Designing an antibody against SpoVG

An arginine on a strand of the bacterial septation protein SpoVG marks this site, with its long, positively charged side chain two positions from a phenylalanine. The binder is an antibody Fv, made of heavy (HC) and light (LC) variable domains. All structures and changes in binding here come from computation, with no measurement to confirm them.

Target: MVESSEIQVARLFRVGKEGSKLKAFVDLSIGDSLIVKGFRVVEGEKGLFVGMPSQPGKDGKWYDAAFPTSKEKRQEISELILSAYQEEA

Starting design: VH: DVQLQESGPSLVKPSQTLSLTCSVTGDSITRNSWSWIRKFPGNRLEYMGYVFKNGLTIYNPSLKSRISITRDTSKNQYYLDLNSVTTEDTATYYCANINYDYWGQGTLVTVSA VL: DIVLTQSPATLSVTPGNSVSLSCRASQSVDIALHWYQQKSHESPRLLIKYDDFLESGIPSRFRGRGRGTRFRLSINSVETEDFGMYFCQQDSGSFFTFGGGTKLEIK

The predicted pose of the binder on its target:
Amino acid sequence: MVESSEIQVARLFRVGKEGSKLKAFVDLSIGDSLIVKGFRVVEGEKGLFVGMPSQPGKDGKWYDAAFPTSKEKRQEISELILSAYQEEA
Amino acid sequence: DVQLQESGPSLVKPSQTLSLTCSVTGDSITRNSWSWIRKFPGNRLEYMGYVFKNGLTIYNPSLKSRISITRDTSKNQYYLDLNSVTTEDTATYYCANINYDYWGQGTLVTVSA
Amino acid sequence: DIVLTQSPATLSVTPGNSVSLSCRASQSVDIALHWYQQKSHESPRLLIKYDDFLESGIPSRFRGRGRGTRFRLSINSVETEDFGMYFCQQDSGSFFTFGGGTKLEIK
């Protein structure tokens, strides 16, 4: 079963603060069953990229709460999110 | 610029269905996610439910058996239906996008015999 | 449900003084906490999103601060146009909720 059509941007929330690399928070819907919150659009040295939802551990470090299962899936999710970010300006 | 406007009855009798329309201009409703919010006497705000861009709806658990939110993309409108109302449903009803930067003016609905 | 408790319920202040409004969540919302202003006979107006990101057009005298379960909205040098209701709102849980509000009024 093809799953790319089941993943959609449910909500994109732009944030902006002078000097901040963080540009937006994004929530994705997975079919009609799941909302994954906390994707981020971040400005990096090579342009915009997508950060995965993260949680702090007991040691104060941040760990991904969700992540793509392959580089190809990461690229698909990133393109979905960045296309929405650039279109919904 | 996006504008939202609520419309519907201002008076509804107990046990009937409250039906409201939100008309959206300035953007297609399929490009955003939308919500219904109400403000009770005494200034308490409550989310009633929201519909995402893909049509998925999420309802306030306290209302789930009574509420329906639907869209008509050809009219660029979305709707609230609240069944079996009581006087406790008297409130000002607002439509808004899910990111909260566009709100309608609000419409007062009184539930009274 | 995530319950947001705002305090105080009413805050009286003389223009020119600074105030701080409190919002406490029943469980962590991380930084997914937003602040709204609602003046009499108006729709709510978004002031601050995600802890301390000011919405466009909001004066810099407004500032948010917090993470997890404890949040504050500060207003430096309150102006007469600032009186009204203030609500916190979270969108971290499975359903969005508002706090009960704080009324800011002239002393």

Numbering is sequential along each chain, not by an antibody scheme. In the starting model, the arginine, target R11, meets HC I98, N99 and Y100 in CDR-H3 and forms a salt bridge with LC D91 in CDR-L3. Target F13, V15 and F25 lie mainly against CDR-L1 and CDR-L2, while CDR-H2 covers target A10, D32 and I35. Each design is made from, and compared with, the best so far, called the working design.

Design 1. With HC F52Y, HC D101M and LC S92R, predicted binding is improved. In CDR-H2, the tyrosine covers target A10 and I35 as the phenylalanine did, and nearby HC K53 and L56 gain contact with target V9 and I35. LC R92 only brushes target K37 and Q55, and HC 101 stays off the interface. Although CDR-L2 loses hold of target K17, all three mutations enter the working design, their separate contributions unknown.

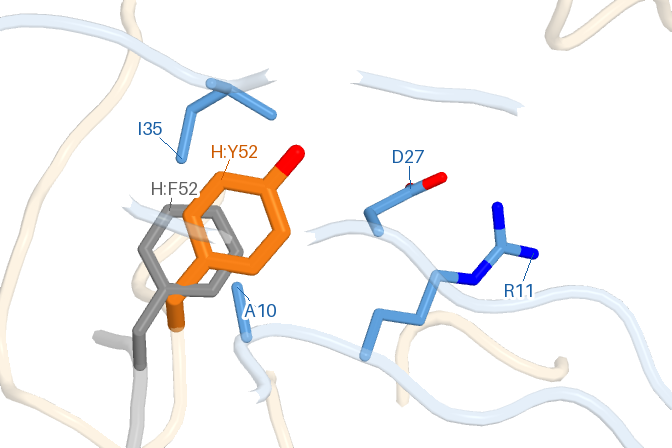
HC F52Y near target A10 and I35, with the old side chain gray, the new one orange and target residues blue. The close-ups each come from a single predicted structure, whose polar contacts are dashed; the text goes by what most predictions agree on, which may be fewer bonds.

Design 2. HC L56R with LC D30Y is predicted to impair binding. The arginine hydrogen-bonds to the backbone of target G31 and D32 but gives up the leucine's contact with target I35. LC Y30, in CDR-L1, rests on target W62, which the aspartate only grazed, while HC K53 leaves target V9. The new contacts may not repay the lost nonpolar packing.

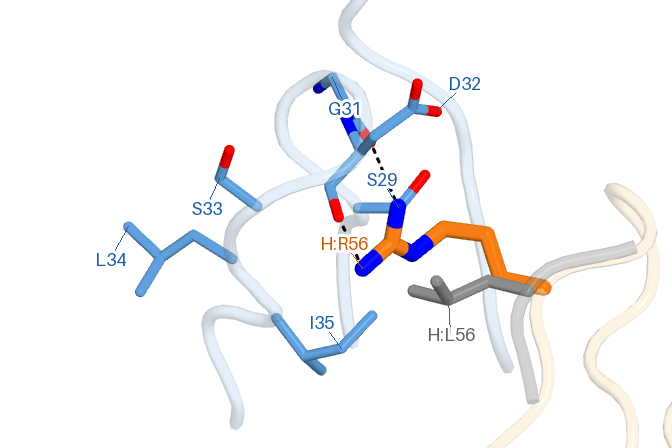
HC L56R beside target G31, D32 and I35.

Design 3. HC Y52F and LC R92F together reduce predicted binding. The ring at HC 52 still covers target A10 and I35, and LC F92 remains peripheral, near target K37. The clearer change is indirect: HC K53 loses target V9 and a salt bridge to target E88. The tyrosine hydroxyl may help position this loop, though the LC mutation could equally be responsible.

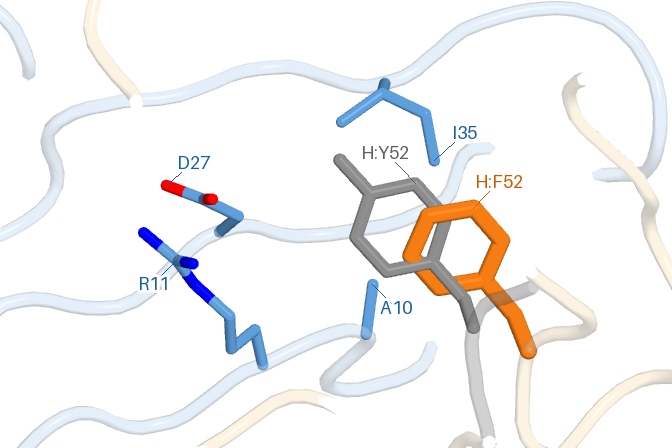
HC Y52F near target A10, D27 and I35.

Design 4. Predicted binding is reduced by HC Y100T, LC F53L, LC R92T and LC F96Q. No reliable model of the complex emerges, so only the old contacts can guide us. LC F53 lay against target V15, G16 and L22, whereas the other three touched little or nothing. Losing that ring is a plausible cause, but an unproven one.

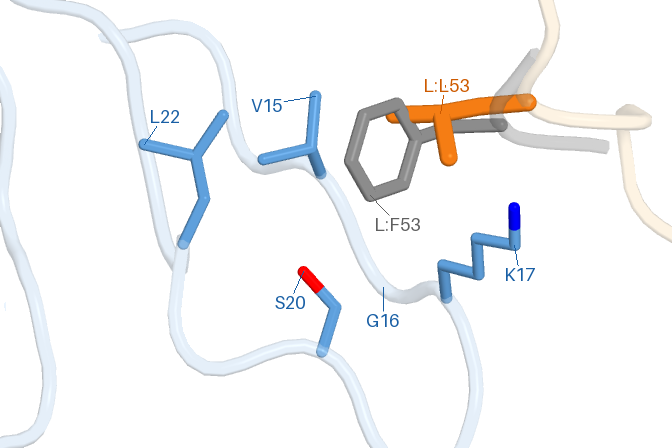
LC F53L near target V15, G16 and L22.

Design 5. Combining HC L56R, HC N99M, LC Y50L and LC F53V greatly reduces predicted binding and leaves the docking uncertain. HC N99 hydrogen-bonded to target R11 and the target L12 backbone, which methionine's side chain cannot mimic. The two CDR-L2 rings covered target F13, V15, L22 and F25, a surface that smaller side chains probably cover less well. HC L56 also had nonpolar contacts to lose, so blame cannot be assigned.

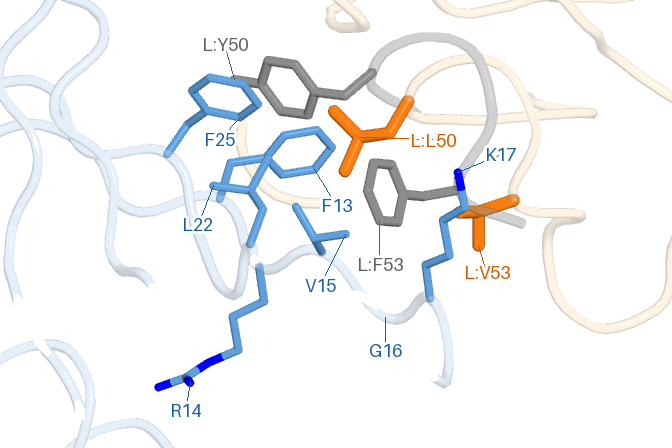
LC Y50L and LC F53V facing target F13, V15, L22 and F25.

Design 6. HC N54R plus LC D91S is predicted to impair binding severely, with no dependable placement on the target. HC N54 hydrogen-bonded to target S29, while LC D91 paired with target R11 and made a backbone hydrogen bond to target K37. Removing an acid beside these basic residues is likely costly, and arginine may be too long to stand in for the asparagine.

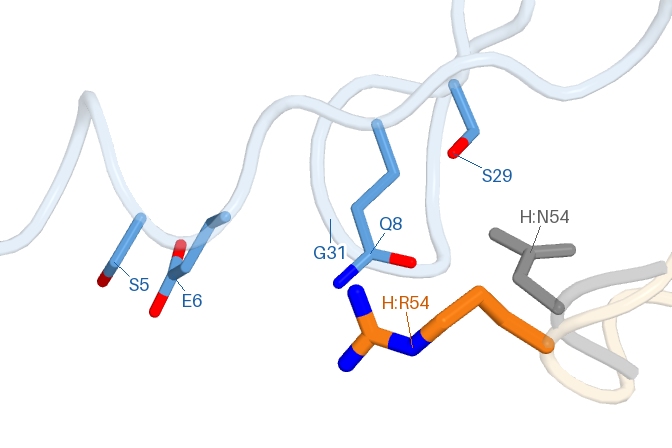
HC N54R near target Q8 and S29.

Design 7. With HC Y52L, LC Y50E and LC D91W, predicted binding is sharply reduced. The complex cannot be modelled with confidence, but the chemistry suggests why it suffers. HC 52 loses its ring over target A10 and I35, LC 50 offers a charge to nonpolar target F13, V15 and F25, and tryptophan cannot replace the salt bridge to target R11.

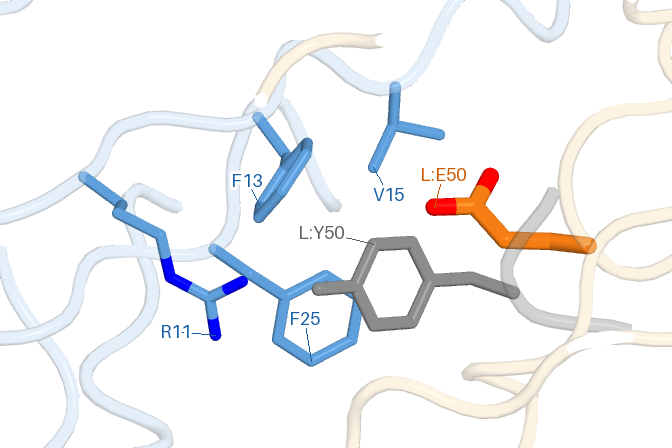
LC Y50E facing target F13, V15 and F25.

Design 8. HC Y52G and LC I31P are predicted to impair binding. The proline in CDR-L1 keeps the isoleucine's contact with target F25, but glycine has no side chain to cover target A10 and I35. HC N99 also loses its hydrogen bond to target R11, and LC H34 leaves target F13. New contacts with target Q8, F13 and K17 apparently do not compensate.

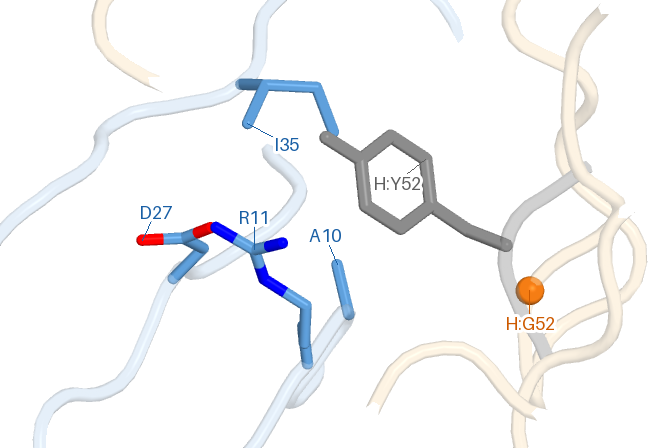
HC Y52G near target A10 and I35.

Design 9. The mutations HC Y52R, LC L54K and LC F96L bring a large reduction in predicted binding, and no trustworthy structure. LC L54 had no lasting target contact and LC F96 only skimmed target R11 and K37. Suspicion therefore falls on HC R52, which puts a positive charge where a ring covered nonpolar target A10 and I35.

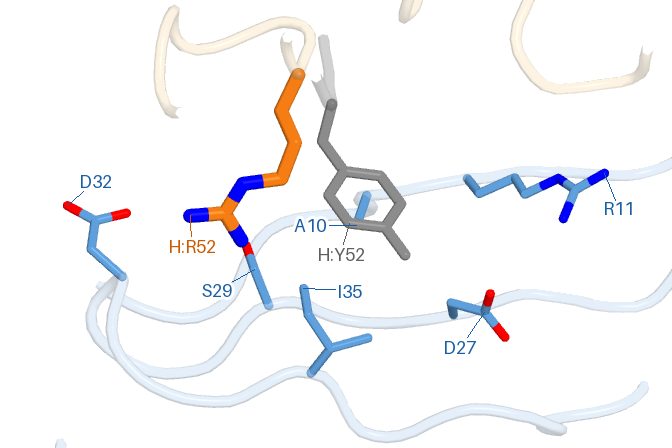
HC Y52R near target A10, R11 and I35.

Design 10. For HC I58E, LC D30Y, LC H34W and LC D91Y, predicted binding is reduced, and the binding mode is unresolved. The first two positions contributed little contact. LC H34 sat against target F13, where tryptophan may be too bulky, and tyrosine at LC 91 removes the charge that paired with target R11.

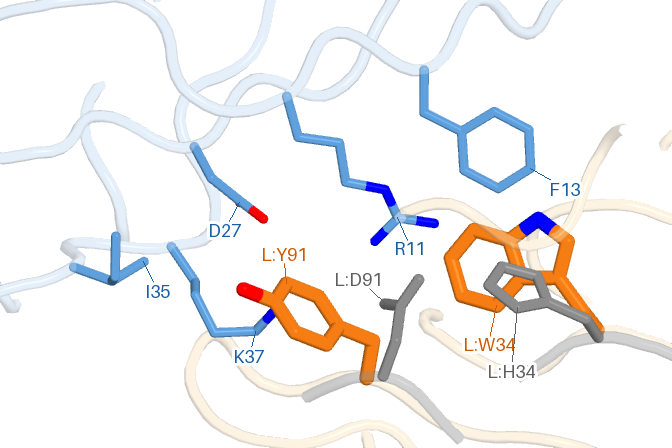
LC D91Y and LC H34W near target R11, F13 and K37, with the variant laid onto the working design's pose.

Design 11. HC L56I with LC Y50F is predicted to improve binding. The phenylalanine keeps the tyrosine's contacts with target F13, V15 and F25, and shedding a hydroxyl may suit that nonpolar patch. The isoleucine stays on target D32 but leaves I35, so that contact is dispensable. LC D91 gains a salt bridge to target K37. Both mutations join the working design.

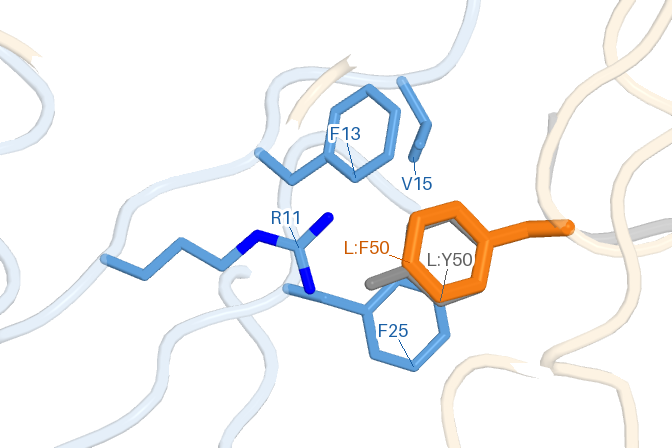
LC Y50F facing target F13, V15 and F25.

Design 12. After HC N99M and LC D30V, predicted binding is greatly reduced. LC 30 only grazes target W62 either way. The methionine lies against target R11, L12 and F13 but lacks the asparagine's hydrogen bonds, which suggests that filling the space is not enough. LC H34 and K49 also leave target F13, and LC D91 loses its bridge to target K37.

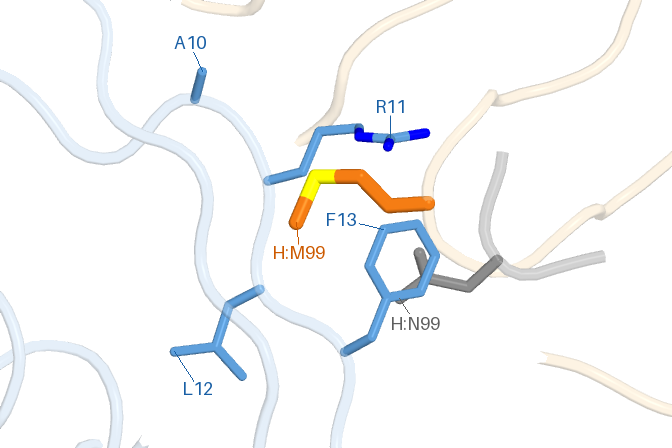
HC N99M beside target R11, L12 and F13.

Design 13. HC Y52F, HC N99A and LC F96Q are predicted to impair binding. Alanine still touches target F13 but cannot keep the hydrogen bonds to target R11 and L12, and LC H34 and K49 again leave target F13. HC F52 retains target A10 and I35 while losing a contact with R11, and LC Q96 stays marginal. The resemblance to design 12 points toward HC 99.

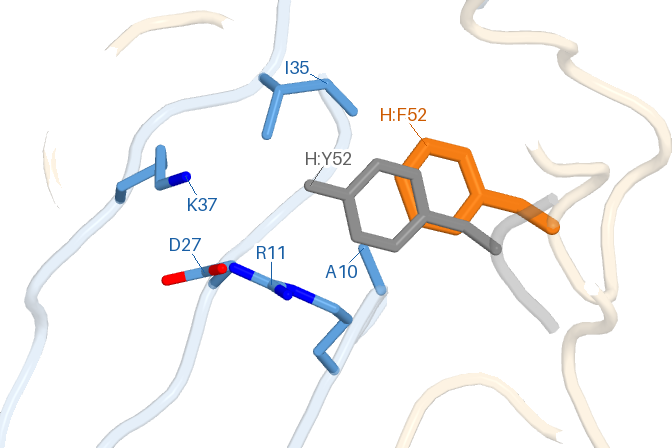
HC Y52F near target A10, R11 and I35.

Design 14. With HC N32D, LC D52E, LC F53Y and LC F96Q, predicted binding is improved. LC Y53 covers target V15, G16 and L22 as before, HC 32 and LC 52 make no lasting contact, and LC Q96 only skims target R11 and K37. LC D30 settles against target W62, while HC S33 loses its hydrogen bond to target A10. These contacts do not explain the gain. All four mutations pass into the working design.

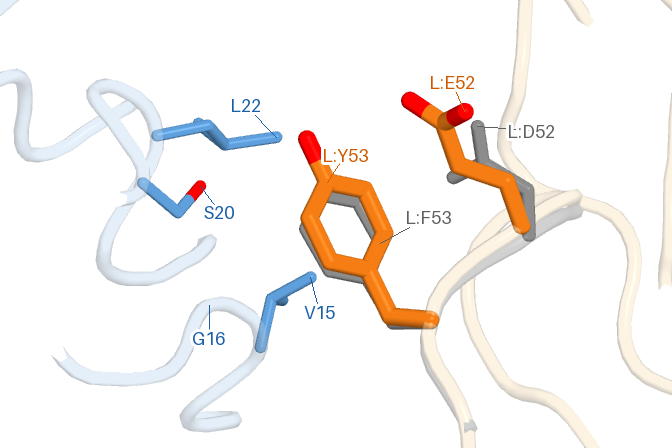
LC F53Y and LC D52E near target V15, G16 and L22.

Design 15. HC Y52F, HC I98D, HC Y100E and LC L54W are predicted to impair binding strongly. HC F52 keeps target A10 and I35, LC W54 reaches target K17, and HC D98 forms a salt bridge with target R11. However, R11 loses the isoleucine's packing and its hydrogen bonds with HC 98 and N99, while HC E100 abandons target F13. An added charge pair apparently cannot make up for the disturbed CDR-H3 contacts.

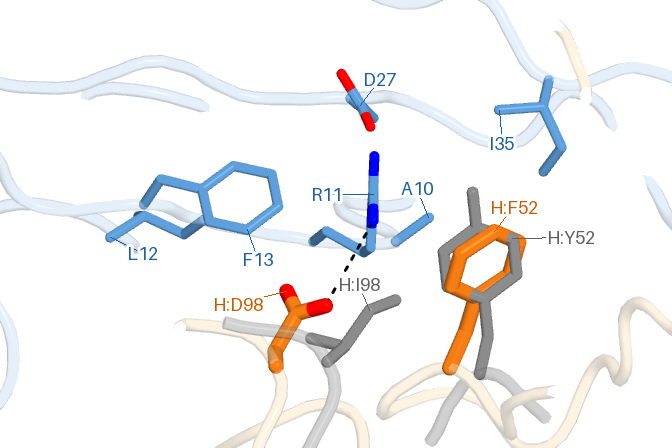
HC Y52F and HC I98D around target A10, R11, F13 and I35.

Design 16. Predicted binding is much reduced with HC I56N and LC D91Y, and the antibody's position is uncertain. HC I56 rested on target D32, while LC D91 bridged target R11 and K37, which neutral tyrosine cannot do. Every replacement of this aspartate so far accompanies a predicted loss, though always alongside other mutations.

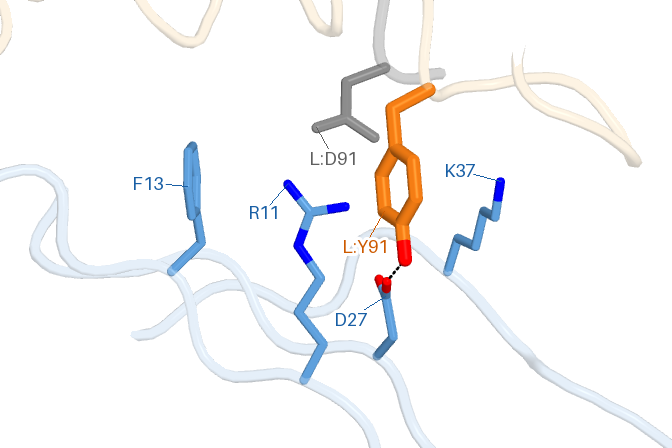
LC D91Y near target R11 and K37.

Design 17. LC I31L together with LC K49W greatly reduces predicted binding. The leucine contacts target W62 instead of F25. At framework position LC 49, tryptophan lies against target F13, R14 and V15 but lacks the lysine's hydrogen bond to the R14 backbone. HC hydrogen bonds to target Q8 and R11 vanish too, suggesting a shift across the whole interface.

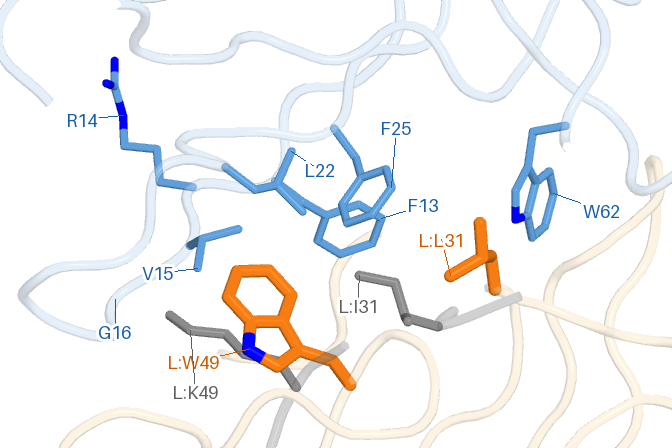
LC K49W and LC I31L near target F13, R14, F25 and W62.

The best overall is design 14, carrying HC N32D, F52Y, L56I and D101M with LC Y50F, D52E, F53Y, S92R and F96Q. Its predicted binding is greatly improved over the start, and its modelled interface is moderately confident.

Final design: VH: DVQLQESGPSLVKPSQTLSLTCSVTGDSITRDSWSWIRKFPGNRLEYMGYVYKNGITIYNPSLKSRISITRDTSKNQYYLDLNSVTTEDTATYYCANINYMYWGQGTLVTVSA VL: DIVLTQSPATLSVTPGNSVSLSCRASQSVDIALHWYQQKSHESPRLLIKFDEYLESGIPSRFRGRGRGTRFRLSINSVETEDFGMYFCQQDRGSFQTFGGGTKLEIK

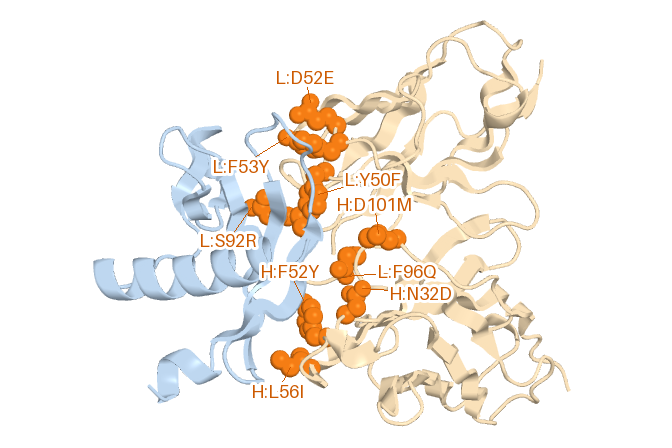
The final complex, with the target pale blue, the binder pale orange and side chains that differ from the start as orange spheres.

Because mutations come in groups, the preferences at single positions are inferences. Around target R11, the predictions favor aspartate at LC 91, which also pairs with target K37, a nonpolar side chain at HC 98, and asparagine at HC 99 to hydrogen-bond with target R11 and the L12 backbone. Over the nonpolar surfaces they favor rings: tyrosine at HC 52 for target A10 and I35, phenylalanine at LC 50 for target F13, V15 and F25, and tyrosine or phenylalanine at LC 53 for target V15 and L22.

The best models also keep HC Y100 and LC H34 on target F13, LC I31 on target F25, LC K49 bonded to the target R14 backbone, HC N54 bonded to target S29, and a branched nonpolar residue at HC 56. The predictions argue against shrinking the rings or replacing them with charges, adding acids to CDR-H3, and trading the hydrogen bonds and salt bridges along the R11 strand for nonpolar bulk.